A binder at this site on the BRCT domain of Rhodococcus jostii DNA ligase has to reconcile several kinds of chemistry: exposed hydrophobic side chains, backbone groups that need hydrogen-bond partners, and acidic residues that are costly to bury. Here the binder was a nanobody. All structures and binding changes below were computed rather than measured.

Target: SIPRNLEGLSIVVTGSLETFSRDQAKEAILIRGGKAAGSVSKKTAFVVVGESPGSKHDKAVELGVPVLDEDGFRRLLEGGPDAVAESGV

Starting nanobody: EVQLVESGGGVVQPGGSLRLSCAASGFVFQVQVMYWYRQAAGIERELIASITYSGRAKYVDSVKGRFTISRDNSENTMYLQMNSLRAEDTGLYYCAKNKLTIYSSSGYHGSSEPVWGQGTLVTVSS

This is the structural model for those sequences.
């Protein structure tokens, strides 16, 4: 009953989240069809940034990979990529 | 490196049709909101259409009902079907994505400077 709204998407979580442990964040991604990756690349769909994110945040900015905070991560888990898409027209 | 390559522009008479393509590489296309902009001579680029991951499209009033944006995520390609073309549609057409997207509890944050293609010229003349 959990939608696979992250199917095939590579997601990096860096830093410390307030309401997810690292294992909980990884599991939330995996059960929705995603991959919890350890490094940021051009193939990374999202980088989730908690407290003290370090060099992975810098790499995401360099490569133009979308960055989410914990609230953004929750929206992503609930509604997939469209839930975190900016809209402008 | 992000690359966006527009094609399909040309010369067409009023009332005619053209289909533009945007080939994308260097990023995860399937999770990006994609945009079409156009620029007439002496005017700033104007946003004319957007399309989300799932294909939800939005248009400015001047093209609504005449233009259709679409995407093929398996081919990393976005399209703009332009029907009922008018002289005022003449211009350089660009596909675009935002350079960086940051989402937080207070909404979207971060640099939104678009990354542009080279553009494809559409000329509507009798």
């Amino acid at each position: 009953s959990i939608p696979r709204n992250l199917e095939g998407l590579s997601i990096v979580v860096t830093g410390s989240l307030e309401t997810f442990s690292r294992d909980q964040a990884k599991e939330a991604i995996l059960i929705r069809g995603g991959k919890a990756a350890g490094s940021v690349s051009k193939k990374t769909a999202f980088v989730v940034v908690g407290e003290s994110p370090g060099s992975k945040h810098d790499k995401a900015v360099e490569l133009g990979v979308p960055v989410l905070d914990e609230d953004g991560f929750r929206r992503l888990l609930e509604g997939g990529p469209d839930a975190v898409a900016e809209s402008g027209v | 490196e992000v690359q966006l390559v527009e094609s399909g522009g040309g010369v067409v008479q009023p009332g005619g049709s053209l289909r533009l393509s945007c080939a994308a590489s260097g990023f995860v296309f399937q999770v990006q909101v994609m945009y079409w902009y156009r620029q007439a001579a002496g005017i700033e680029r104007e946003l004319i259409a957007s399309i989300t991951y799932s294909g939800r499209a939005k248009y400015v009033d001047s093209v609504k009902g005449r233009f259709t944006i679409s995407r093929d995520n398996s081919e990393n390609t976005m399209y703009l079907q332009m029907n009922s073309l008018r002289a005022e549609d003449t211009g350089l057409y660009y596909c675009a994505k935002n350079k960086l997207t940051i989402y937080s509890s207070s909404g979207y944050h971060g640099s939104s400077e678009p990354v542009w293609g080279q553009g494809t010229l559409v000329t509507v003349s009798s």

Numbering is sequential along each chain and follows no antibody scheme. In the starting model, CDR1 covered target Leu9, Ala45 and Phe46, CDR2 met target Asp82, and CDR3 paired with the backbone of target Val67 and Asp69. The framework lay against the target's C-terminal tail.

## Design 1: Q30R

When introduced into CDR1, Q30R had little effect on predicted binding. Glutamine had rested against target Leu9, whereas arginine hydrogen-bonded to the backbone of target Gly8. The trade was apparently even, and the starting nanobody remained the current lead.

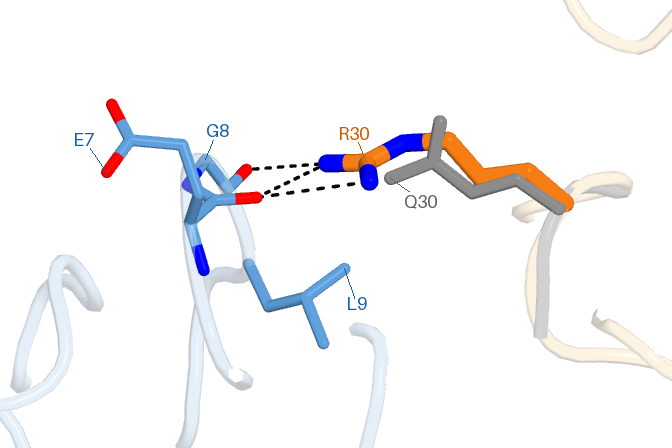
Q30R beside target Glu7, Gly8 and Leu9, with the old side chain gray, the new one orange and target residues blue. These views use one predicted model apiece and draw its polar contacts as dashes; the discussion ignores those that don't recur across predictions.

## Design 2: Y35F+Y53F+R56K

The computed effect of Y35F+Y53F+R56K was roughly neutral. In CDR1, residue 35 stayed peripheral. In CDR2, Phe53 still covered target Pro81 and Asp82 and reached Ala85, but its backbone hydrogen bond to Asp82 disappeared, as did the salt bridge from binder residue 56. The contacts did not explain why those losses were tolerated, and the edits were not kept.

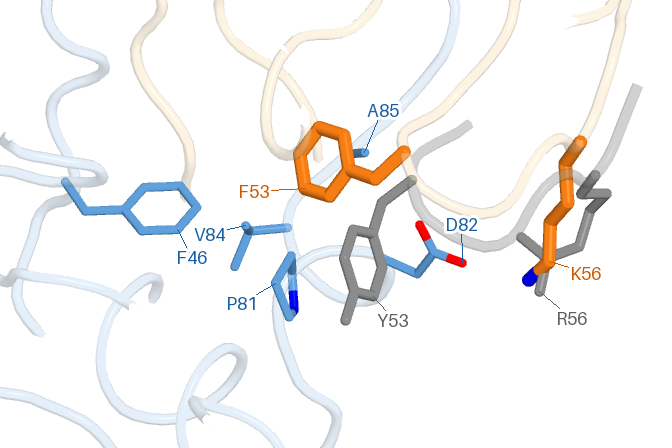
Y53F and R56K near target Pro81, Asp82 and Ala85.

## Design 3: N98Q

The N98Q variant was predicted to bind about as strongly as the current lead. Asn98 in CDR3 had only grazed target Glu86, and the longer glutamine found no lasting partner, so little seemed at stake there. Binder Tyr103 meanwhile exchanged target Gly72 and Arg75 for Val84 and Ala85. The edit was dropped.

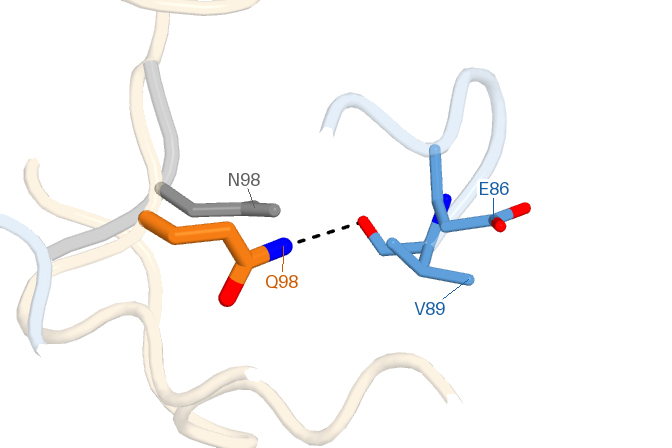
N98Q with target Glu86 and Val89.

## Design 4: Y108F

For Y108F, modelled affinity was higher than for the current lead. This CDR3 ring kept its contact with target Glu86 and also reached Val84. Removing the hydroxyl plausibly made it easier to settle against nonpolar atoms. The edit was carried forward.

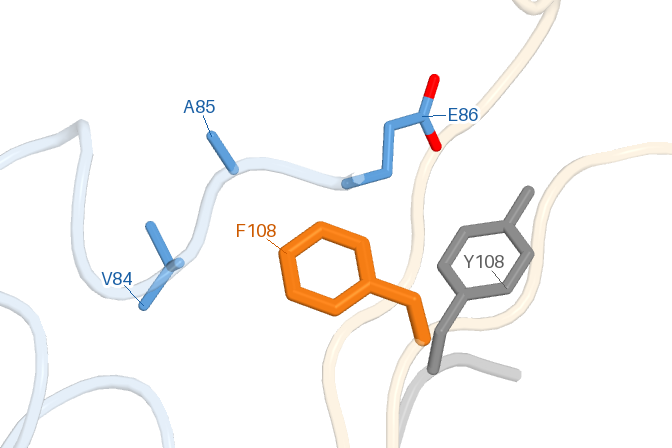
Y108F with target Val84, Ala85 and Glu86.

## Design 5: K99Y

Once K99Y was made, the predicted interaction was strengthened. Lysine in CDR3 had merely brushed target Gly64, while tyrosine lay against it and hydrogen-bonded to the backbone of target Glu62. Glycine leaves the backbone accessible, which probably suited a flat ring with a polar tip. Binder Ser50 and Thr52 also gained hydrogen bonds to the target, and K99Y joined the current lead.

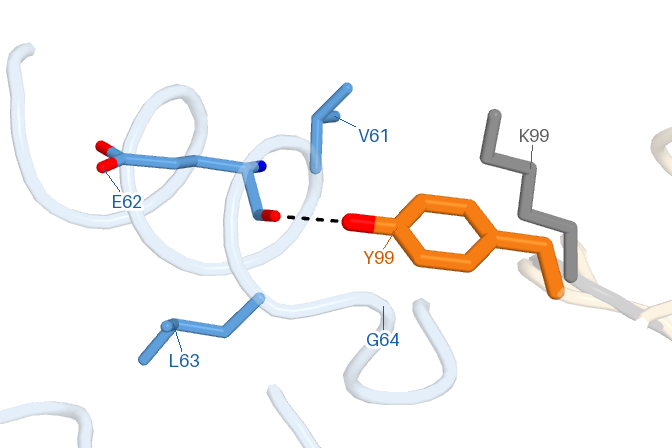
K99Y with target Val61, Glu62 and Gly64.

## Design 6: S104T

After S104T, the computed affinity was lower. Threonine in CDR3 sat against target Asp69, which serine had hardly reached. An extra methyl group beside a carboxylate might hinder its solvation in this setting, though the contacts gave no clear cause. The current lead was unchanged.

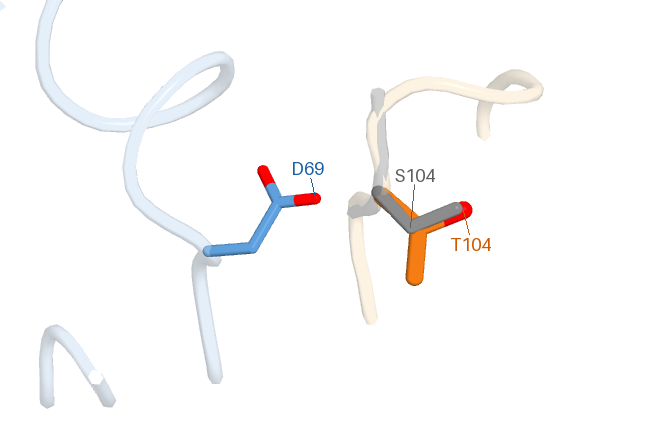
S104T beside target Asp69.

## Design 7: Q30S+V33I+S54G

Introduced together, Q30S+V33I+S54G severely impaired predicted binding. In CDR1, Ser30 lost touch with target Leu9, and Ile33 contacted target Ala85 and Ser87 instead of Ala85 and Glu86. In CDR2, Gly54 kept the backbone hydrogen bond to target Asp82 but lacked serine's side-chain bond. Binder Tyr35 also let go of target Glu86 and Gly88. This design alone could not apportion the blame, and it was discarded.

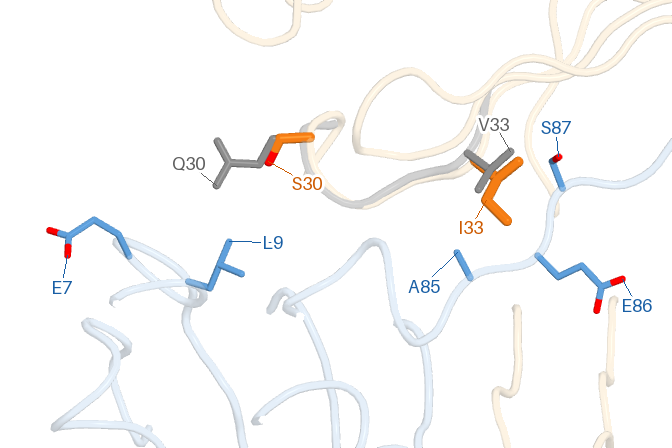
V33I and Q30S with target Leu9, Ala85, Glu86 and Ser87.

## Design 8: V33I

On its own, V33I was strongly unfavorable for modelled binding and was not kept. Isoleucine touched target Ala85 and Glu86 just as valine had, but binder Tyr35 and Ser50 lost packing against the tail. The added bulk probably disturbed the neighboring fit, and it could have accounted for much of the previous design's decline.

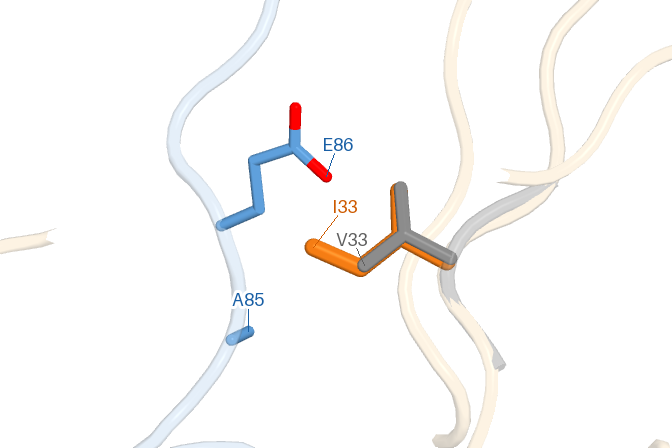
V33I with target Ala85 and Glu86.

## Design 9: S50E

The S50E variant was expected to bind far less strongly. Ser50 in CDR2 had touched target Gly88 and bonded to the Val89 backbone. Glutamate hydrogen-bonded more extensively, from target Ser87 to Val89, but binder Val33 and Tyr35 lost target Glu86. Placing a negative charge near an acidic tail may have cost more than the new bonds repaid, and serine stayed.

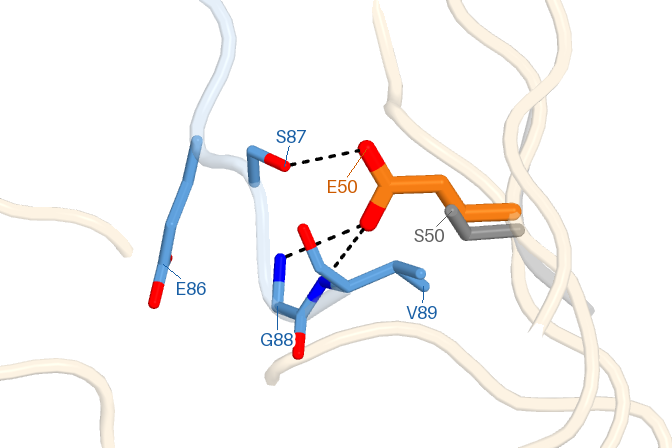
S50E with target Glu86, Ser87, Gly88 and Val89.

## Design 10: Y35F+L100G

For Y35F+L100G, predicted affinity was far below that of the current lead. The complex could not be modelled reliably, so only the old contacts offered clues. Binder Tyr35 had hydrogen-bonded to target Glu86, and Leu100 in CDR3 had covered target Val61 and Gly64. Losing the hydroxyl, losing leucine's hydrophobic surface or loosening the loop could each have contributed. Neither edit was retained.

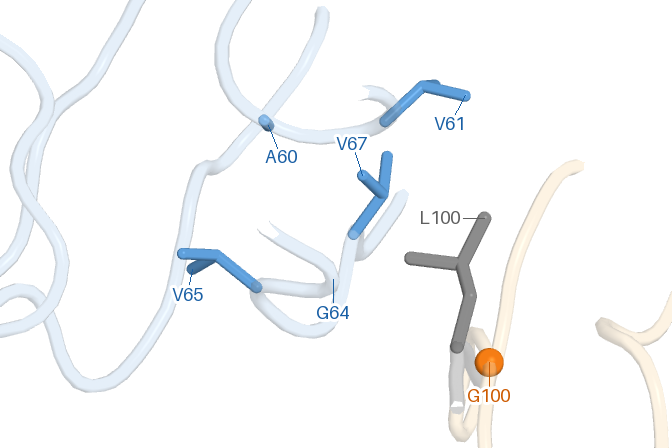
L100G with target Val61, Gly64 and Val67.

## Design 11: S54G+T101Q+S104T

With S54G+T101Q+S104T in place, the modelled interaction was strengthened. Gln101 in CDR3 preserved the backbone pairing with target Val67 and added contact with Pro66. Binder Gly54 held target Asp82 through its backbone only, and binder Thr104 met target Asp69. Along the tail, binder Ser50 and Thr52 gained contacts while Val33 and Tyr35 lost some.

All three edits were carried forward. Since S104T alone had been unfavorable, its effect was presumably either outweighed or altered by its companions, but no single edit could be credited.

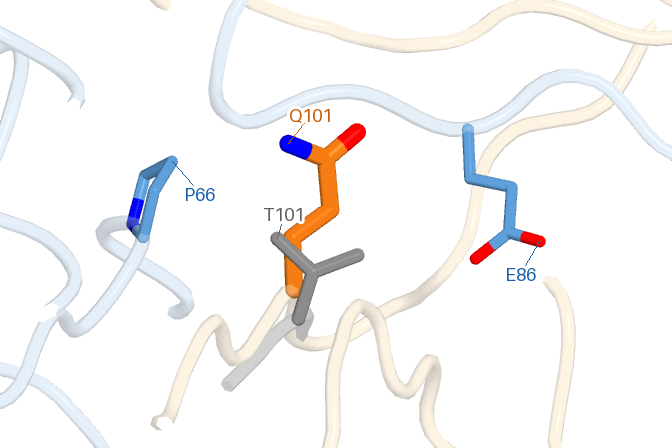
T101Q with target Pro66 and Glu86.

## Design 12: G26D+R56L

After G26D+R56L, the predicted affinity was lower. Asp26 in CDR1 formed a salt bridge with target Lys42, which glycine had scarcely contacted. Leu56 in CDR2, however, gave up arginine's salt bridge to target Asp82 and its hydrogen bonds to the Asp82 and Ala85 backbone. That network probably mattered more than the new charge pair, and both edits were dropped.

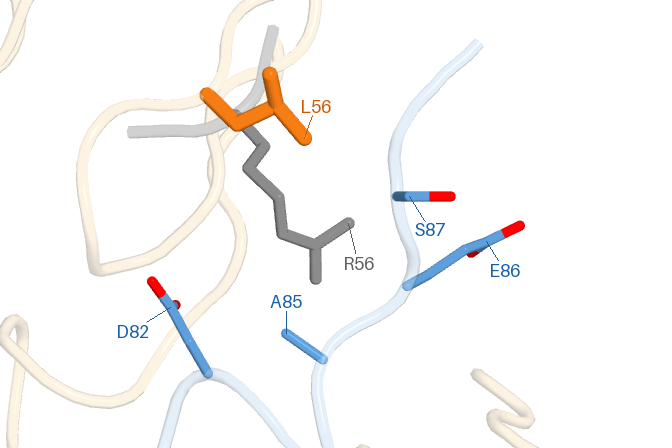
R56L with target Asp82, Ala85 and Ser87.

## Design 13: Q32F+N98H

When added to the current lead, Q32F+N98H improved predicted binding. Gln32 in CDR1 had only skimmed target Gly64 and Pro66, whereas phenylalanine settled onto Pro66. Binder residue 98 had no persistent partner before or after. Aromatic rings pair well with proline, which offered a plausible explanation, although neither edit was tested alone. Both were kept.

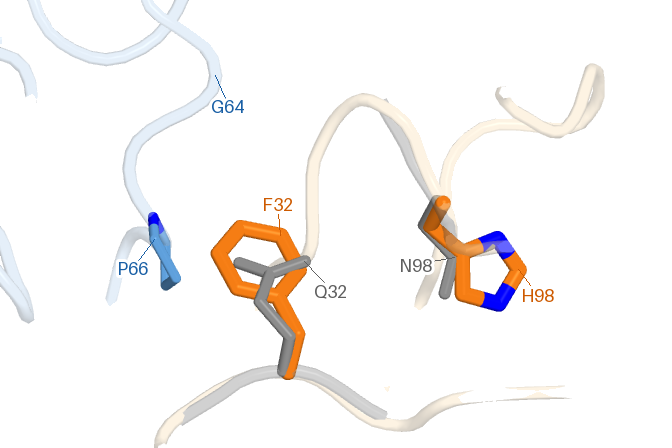
Q32F and N98H with target Gly64 and Pro66.

## Design 14: V33I+Y99K+F108Y

The computed effect of V33I+Y99K+F108Y was strongly unfavorable. Binder Lys99 lost tyrosine's hydrogen bonds to the backbone of target Val61 and Glu62. Binder Tyr108 came away from target Ala85 and Glu86, which binder Ile33 now touched. The design reversed two earlier gains and repeated a harmful edit, so all three may have contributed. It was set aside.

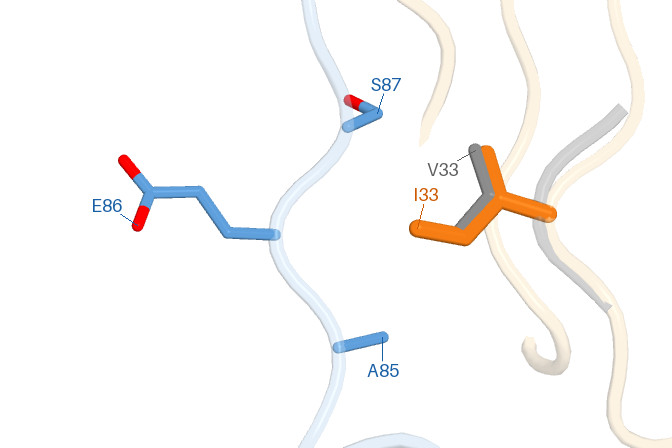
V33I with target Ala85, Glu86 and Ser87.

## Design 15: Q101I

The Q101I variant was predicted to bind much more weakly. Backbone pairing with target Val67 survived, but the tail contacts shifted: binder Ser50 and Thr52 lost interactions while Val33 and Tyr35 regained target Glu86. Threonine and glutamine are both polar, so a purely hydrophobic side chain may have been a poor fit, although the local contacts did not show why. Glutamine stayed.

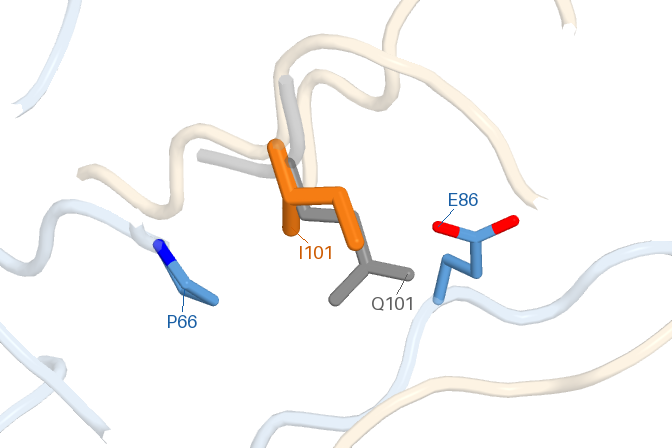
Q101I with target Pro66 and Glu86.

## Design 16: Y103A

After Y103A, modelled affinity was far lower. Alanine in CDR3 kept the backbone pairing with target Val67 and Asp69 and still touched Val84. It lost the ring's contact with target Gly72 and Arg75, along with the hydrogen bond to Arg75. Backbone pairing apparently could not make up for leaving that helix uncovered, and the edit was rejected.

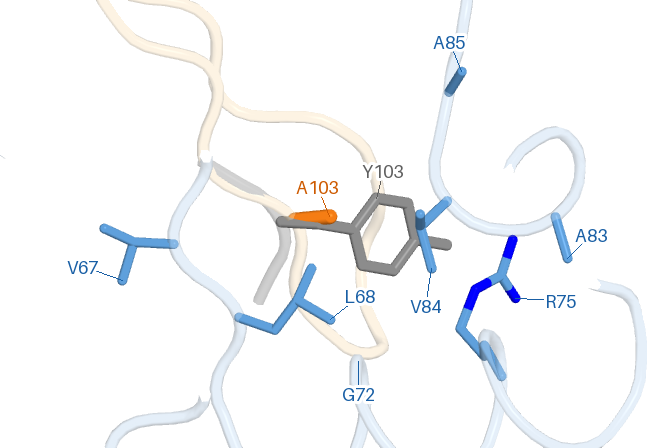
Y103A with target Val67, Gly72, Arg75 and Val84.

## What the predictions favored

The best design overall was design 13, which carried Q32F+S54G+N98H+K99Y+T101Q+S104T+Y108F. Its interface was modelled with confidence, and its predicted binding was far better than that of the starting nanobody.

Final nanobody: EVQLVESGGGVVQPGGSLRLSCAASGFVFQVFVMYWYRQAAGIERELIASITYGGRAKYVDSVKGRFTISRDNSENTMYLQMNSLRAEDTGLYYCAKHYLQIYTSSGFHGSSEPVWGQGTLVTVSS

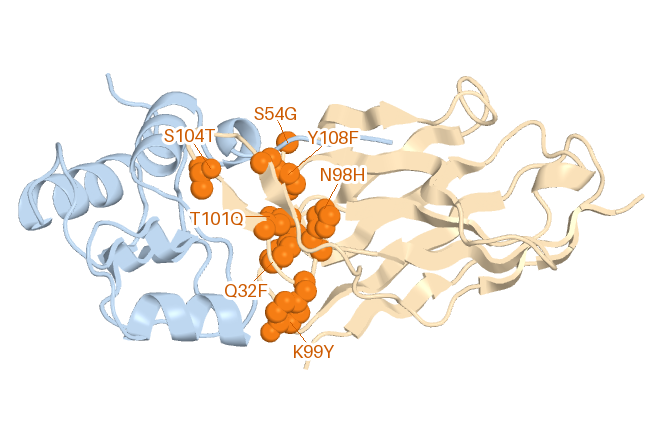
The whole final complex, with the target pale blue, the binder pale orange and side chains that differ from the start as orange spheres.

The predictions favored a CDR3 that paired its backbone with target Val67 and Asp69 through binder residues 101 and 103, with aromatic side chains around that pairing. The clearest evidence supported Tyr103 against target Gly72 and Arg75, Tyr99 over target Gly64, and Phe108 beside the tail. Binder Phe32 on target Pro66 and Leu100 on target Val61 were supported only by combined edits, while position 101 clearly preferred glutamine to isoleucine.

Elsewhere, binder Val31 covered the hydrophobic patch around target Phe46, though it was never varied. Binder Thr52, Tyr53 and Arg56 surrounded target Asp82 with hydrogen bonds and a positive charge. Near the tail, the models favored compact binder residues, namely Val33 and Ser50.

The changes to avoid, by these predictions, were extra bulk at binder position 33, glutamate at 50, isoleucine at 101 and removal of the ring at 103. New contacts at an edited residue were no guarantee of better predicted binding, particularly when its neighbors lost their hold on the target's tail.